# Substitutions in a nanobody designed against an Enterococcus YxeA family protein

The starting design was a 125-residue nanobody (VHH), modelled with its CDR3 loop lying against several strands and an adjoining loop of a YxeA family protein from Enterococcus.

Target sequence, possibly one domain of the protein: MKKIIFTALPFLLASGGIFYWYHDNYGTNDYYTKINQAGTRTYIGEGAGHKVYKYRYKLASFNACGEELDIDFNSRKDHPMKKDAYLIVHVNHKKGVMGWEEIAKSQLPKKAENHLN

Starting nanobody: QVQLVESGGGSVQAGGSLRLSCAASGSLSSFNLVGWFRQAPGKEREGVAALRTADGDPYYANSVKGRFTVSLDNAKNTVYLQMNSLKPEDTALYYCAATEVDILRTLVRGFYDYWGQGTQVTVSA

Predicted complex (target, then binder):
Amino acid sequence: MKKIIFTALPFLLASGGIFYWYHDNYGTNDYYTKINQAGTRTYIGEGAGHKVYKYRYKLASFNACGEELDIDFNSRKDHPMKKDAYLIVHVNHKKGVMGWEEIAKSQLPKKAENHLN
Amino acid sequence: QVQLVESGGGSVQAGGSLRLSCAASGSLSSFNLVGWFRQAPGKEREGVAALRTADGDPYYANSVKGRFTVSLDNAKNTVYLQMNSLKPEDTALYYCAATEVDILRTLVRGFYDYWGQGTQVTVSA
Repeated sequence: MKKIIFTALPFLLASGGIFYWYHDNYGTNDYYTKINQAGTRTYIGEGAGHKVYKYRYKLASFNACGEELDIDFNSRKDHPMKKDAYLIVHVNHKKGVMGWEEIAKSQLPKKAENHLN
Repeated sequence: QVQLVESGGGSVQAGGSLRLSCAASGSLSSFNLVGWFRQAPGKEREGVAALRTADGDPYYANSVKGRFTVSLDNAKNTVYLQMNSLKPEDTALYYCAATEVDILRTLVRGFYDYWGQGTQVTVSA
């Protein structure tokens, strides 16, 4: 029983180290923003003999603590994002913006909402 | 690996000025953002000023706007912090920091991966 405890501890420590590494490299923190701009229609590249465009947005975003992070991202398609929409943005501290989804105003943390209005 | 070394700290009376320098062992243009943080005794490290290396676009904490200026000299591979109208509450250990993350502006310390050792600034009343 004592030997089982001594052999299990190194595996628990290694598992913790692997979890930390994964979270540090792929984990995200949430930031909140508002589509308060028209966006800039931006040339992205060529596809199937046609130019591809998306709308580029440079927006202030705020976490639940009210800390600012200014982001630069493109719309998913060649049309502007919905005016005055609120987004939750998933940001990794090494990789930047990983993704985003539209949310209701009621889902904003209070400190982020205070900055966005 | 790039090393950041601060200099120019010291003691000054309130209302005075200091200029901090941060020299890098590698090209500062390889980073996206470079800037300054500070930590007063008993407080958390906070962002002071930063700029984008590509265009020199600066960003400041509200507590230092109008008093501090961050700038980059690409030829000397050095980032500066000009601190004017210094107050006792500006007393802190000042750190140079840099990041490669693709973000327009941030003073959130968790986004900065490269740090200097710090230089002390003391402002007496």

Residues are numbered sequentially along each chain, not by an antibody scheme. All structures and outcomes were computed, and none was tested by experiment.

Binder Leu104 and Arg105 both formed backbone-to-backbone hydrogen bonds with target Asp70, and Arg105 added a salt bridge to it. Leu104 also packed against target Lys58, Asp70, Ile71 and Asp72. Binder Ile103, Thr106 and Phe111 gathered around target Leu69, with Phe111 reaching target Tyr31, Val91 and His93 as well. Binder Val101 lay against target Lys94, and binder Val108 against target Glu67. Further hydrogen bonds ran from the backbone of binder Gly110 to target His93, and from Tyr59 in CDR2 to target Glu68.

Each variant was compared with its parent, the best design at that point. All substitutions were in the binder.

## L107I

L107I made predicted binding much weaker. Leu107 in CDR3 had only grazed target Glu68, yet the isoleucine variant could not be placed reliably on the target. So slight a contact does not explain the loss, although branching closer to the backbone may have disturbed the loop. Leu107 was retained.

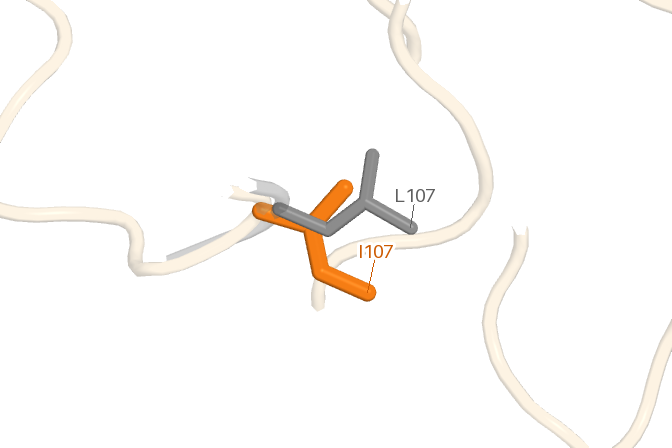
Close-up of L107I, with the old side chain gray and the new one orange; target residues, blue in the close-ups, are too distant to be drawn here. Each close-up shows one of several predicted models, with close polar atoms joined by dashes; the text follows the consensus of the predictions, so the two can differ.

## V108T

Predicted binding was far weaker with V108T. Val108 in CDR3 had rested against target Glu67, whereas the variant had no dependable binding mode. Threonine has nearly the shape of valine but replaces a methyl group with a hydroxyl, suggesting that polarity was unfavorable here. The parent was kept.

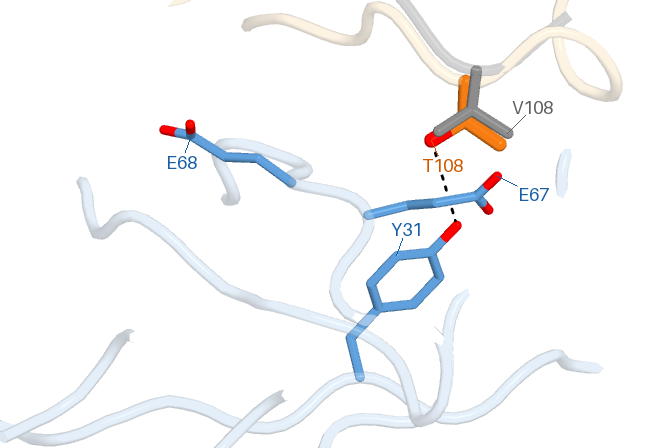
V108T beside target Tyr31, Glu67 and Glu68.

## V101Q

The CDR3 substitution V101Q sharply weakened predicted binding and was discarded. Val101 had packed against Lys94 in the target loop, and no convincing complex emerged with glutamine. A compact nonpolar group may suit the hydrocarbon part of that lysine better than a flexible amide does.

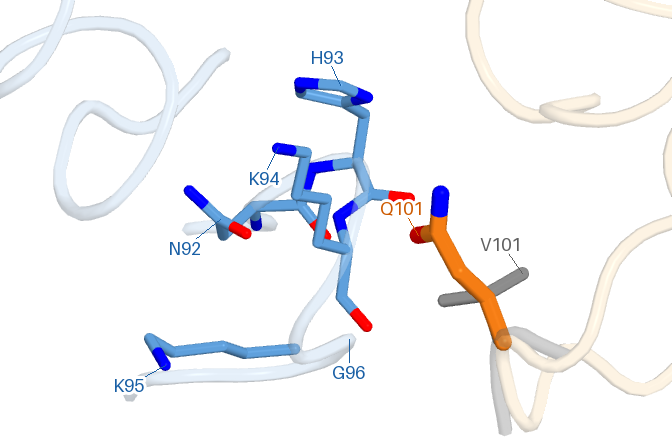
V101Q superimposed on the parent's pose, with target Asn92, His93, Lys94, Lys95 and Gly96.

## V108T, F111H and D113F

Together, V108T, F111H and D113F gave much weaker predicted binding. In the parent's CDR3, Val108 met target Glu67, Phe111 covered target Tyr31, Leu69, Val91 and His93, and Asp113 just brushed target His93. The variant's position was uncertain, and it was dropped. Histidine may have matched the largely hydrophobic patch poorly, but V108T alone had already caused a large loss, so the effects of the other two could not be separated.

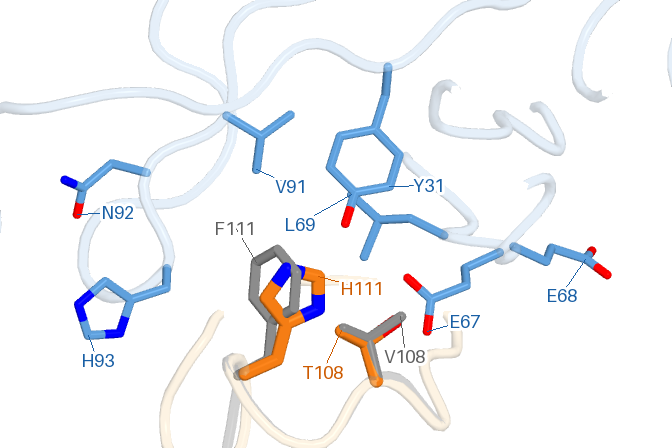
F111H and V108T overlaid on the parent's pose, among target residues including Tyr31, Glu67, Leu69, Val91 and His93.

## L104M

With L104M, predicted binding became far weaker. Leu104 had combined packing on target Lys58 and Asp70 through Asp72 with a backbone hydrogen bond to Asp70. Methionine is also hydrophobic, but it yielded no reliable pose, so the branched, less flexible shape of leucine probably mattered. Leu104 stayed.

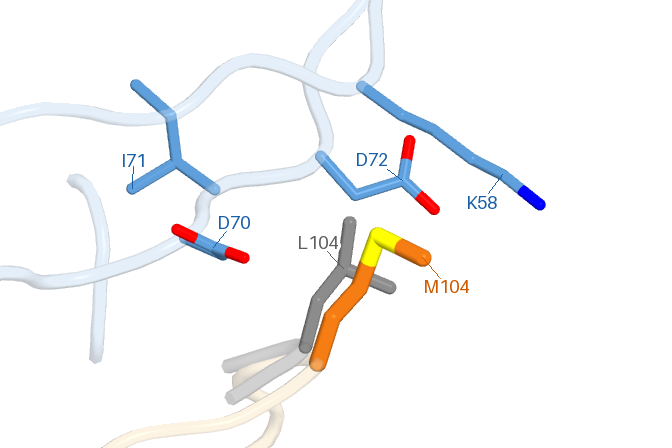
L104M placed on the parent's pose, next to target Lys58, Asp70, Ile71 and Asp72.

## T106F

T106F weakened predicted binding greatly and was not adopted. The small Thr106 side chain had sat against target Leu69, and the variant could not be positioned with confidence. An aromatic ring may have crowded a site already shared with binder Ile103 and Phe111.

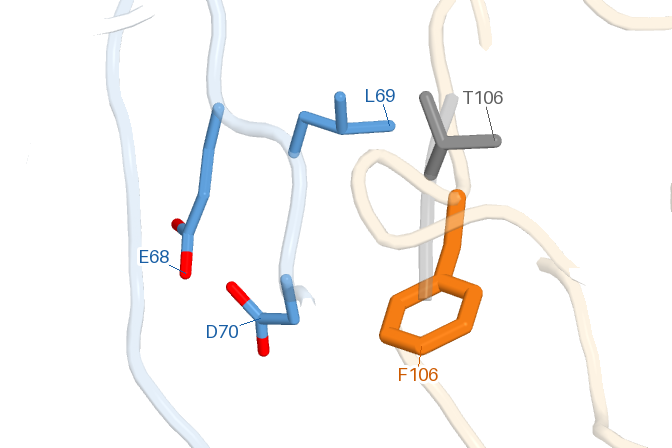
T106F superimposed on the parent's pose, with target Glu68, Leu69 and Asp70.

## E100S

E100S strengthened predicted binding. Neither Glu100 nor Ser100 made a consistent contact with the target, so the contacts did not account for the gain. Removing a negative charge may have favored the bound shape of CDR3 or eased its approach to an acidic stretch of the target. This variant became the parent.

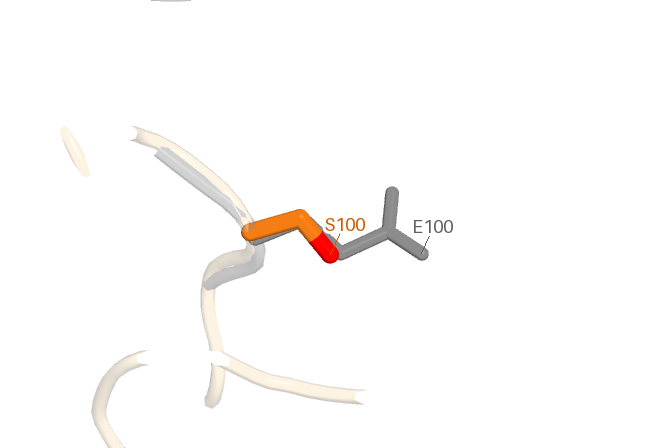
Close-up of E100S, with no target residue near enough to be drawn.

## V108L

On the E100S parent, V108L produced much weaker predicted binding. Val108 had packed against target Glu67, while the leucine variant gave no trustworthy pose. Leucine preserves the nonpolar character, so its different size and shape may have been hard for this parent's loop to accommodate. The variant was set aside.

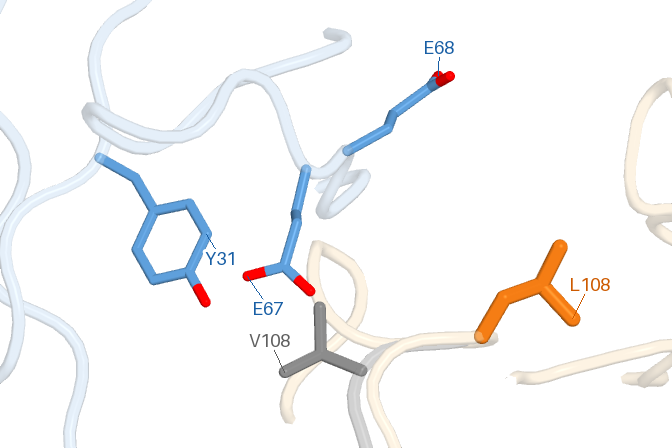
V108L overlaid on the parent's pose, near target Tyr31, Glu67 and Glu68.

## D102Q, R109P and G110L

Predicted binding grew stronger when D102Q, R109P and G110L were combined in CDR3. Gly110 had offered target His93 very little packing, whereas Leu110 settled against it. Asp102 had skimmed target Gly96, but Gln102 had no lasting target contact, nor did Arg109 or Pro109.

The leucine's packing was a plausible source of the gain. Adding proline and removing glycine could also have stiffened the loop, and no substitution could be credited individually. All three joined E100S in the new parent.

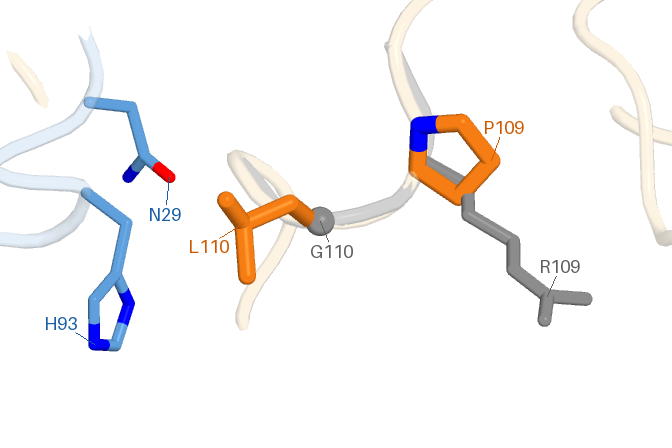
G110L and R109P with target Asn29 and His93.

## L104D

L104D left predicted binding far weaker, and the parent stood. Leu104 had still packed on target Lys58 and Asp70 through Asp72, with its backbone bonded to Asp70. No credible pose was found with aspartate. Although it might in principle pair with Lys58, it probably sacrificed nonpolar packing while bringing a negative charge close to the target's Asp70 and Asp72.

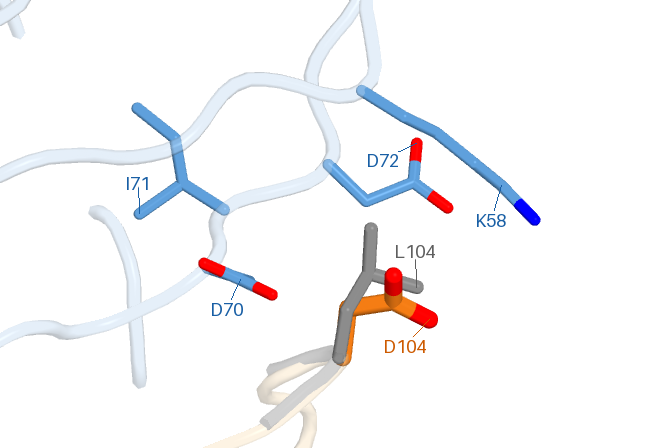
L104D beside target Lys58, Asp70, Ile71 and Asp72.

## I103L, L104A and L110G

The combination of I103L, L104A and L110G was predicted to bind much more weakly and was discarded. In the parent, Ile103 contacted target Leu69, Leu104 occupied the site around target Asp70, and Leu110 lay on target His93. The variant had no well-defined placement. Trimming both leucines probably removed useful packing, although the loss could not be assigned to any one change.

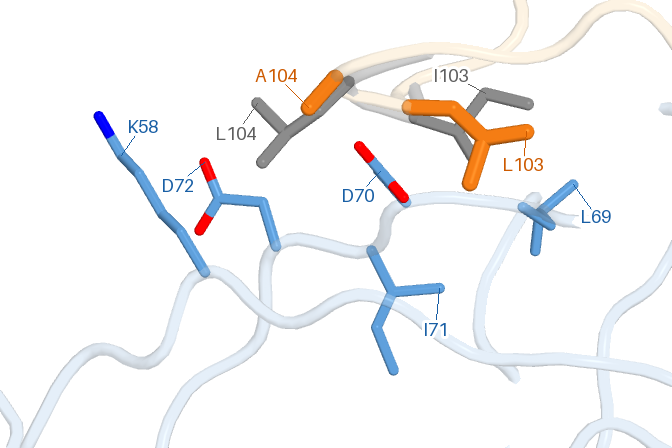
L104A and I103L laid over the parent's pose, with target Lys58 and Leu69 through Asp72.

## V108L on the parent carrying Gln102, Pro109 and Leu110

Introduced into this parent, V108L made predicted binding stronger and was carried forward. Val108 had contacted only target Glu67. Leu108 kept that contact and also reached target Tyr31, whose ring offers a good surface for a nonpolar side chain.

The same substitution had been strongly unfavorable before D102Q, R109P and G110L were present. Those changes, two of them immediately following position 108, may have arranged the loop so that the longer side chain could fit.

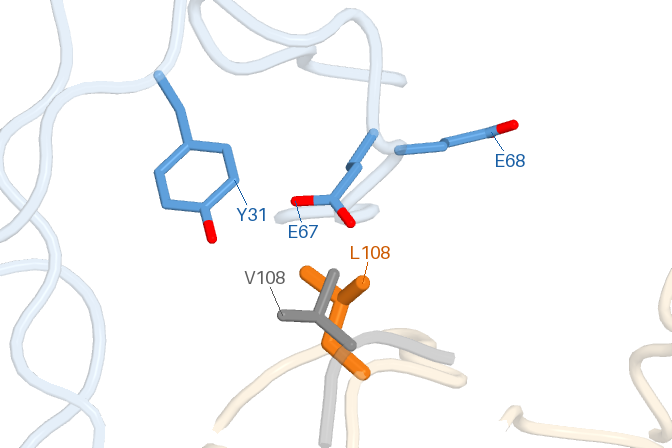
V108L with target Tyr31, Glu67 and Glu68.

## T53V, I103L and L104D

Much weaker predicted binding followed from T53V, I103L and L104D, and none was kept. Thr53 in CDR2 had no persistent target contact, Ile103 lay against target Leu69, and Leu104 packed on target Lys58, Asp70 and Ile71. The variant could not be placed reliably. Its earlier result made L104D the likeliest cause, though this combination did not isolate it.

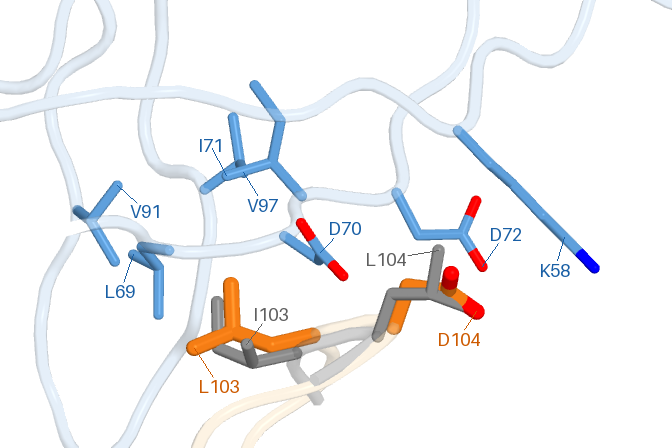
L104D and I103L among target residues including Lys58, Leu69, Asp70, Ile71 and Val91.

## L104D on the parent carrying Leu108

On its own, L104D again gave far weaker predicted binding. The parent's packing on target Lys58, Asp70 and Ile71, and its backbone bond to Asp70, gave way to an uncertain pose. Aspartate was therefore sufficient for a large loss without T53V or I103L, presumably through reduced packing and charge repulsion. Leu104 was retained.

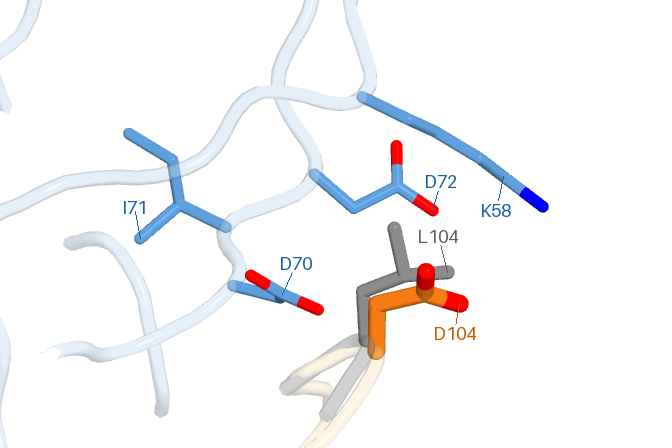
L104D next to target Lys58, Asp70, Ile71 and Asp72.

## T53V

T53V left predicted binding essentially unchanged. Neither threonine nor valine at this CDR2 position engaged the target steadily, consistent with a neutral exchange of similarly sized side chains. The parent was kept.

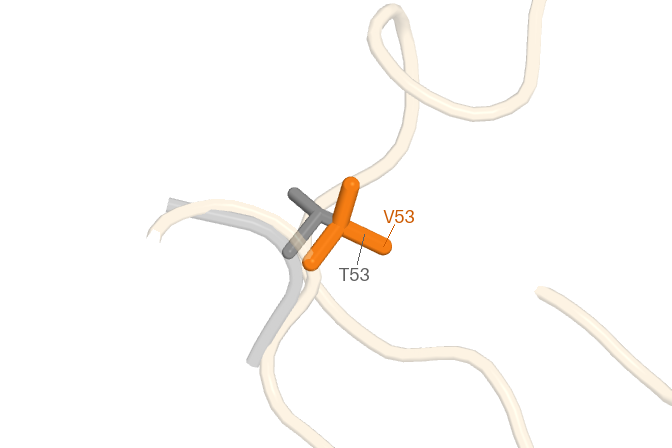
Close-up of T53V, with no target residue close enough to be shown.

## The final design

The best design carried E100S, D102Q, V108L, R109P and G110L, all in CDR3. Its predicted binding was far stronger than that of the starting design, and its interface was modelled with moderate confidence.

Final nanobody: QVQLVESGGGSVQAGGSLRLSCAASGSLSSFNLVGWFRQAPGKEREGVAALRTADGDPYYANSVKGRFTVSLDNAKNTVYLQMNSLKPEDTALYYCAATSVQILRTLLPLFYDYWGQGTQVTVSA

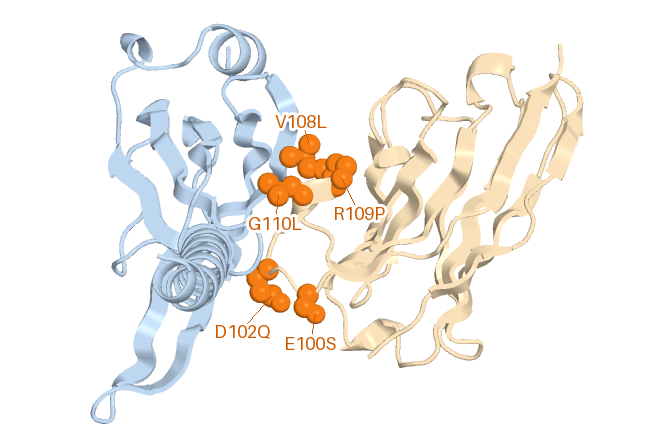
The whole final complex, with the target pale blue, the binder pale orange and the side chains that differ from the start as orange spheres.

## What the predictions favored against this target

The predictions favored a CDR3 that paired with the backbone of target Asp70 through binder Leu104 and Arg105. Position 104 preferred leucine to both methionine and aspartate. Compact Val101 suited target Lys94, while Ile103, small Thr106 and aromatic Phe111 covered the patch around target Leu69. Ile103 and Phe111 were changed only in combinations, and the Arg105 salt bridge and Tyr59 hydrogen bond were never varied, so their value was inferred from contacts.

Gains came with that core intact: serine at 100, leucine at 110 against target His93 together with Gln102 and Pro109, and then leucine at 108 against target Tyr31 and Glu67. The predictions argued against negative charge at 104, a bulky ring at 106, the polar replacements Gln101 and Thr108, and isoleucine at 107. They favored Leu108 only in the loop carrying Gln102, Pro109 and Leu110, so those residues are best treated as a set.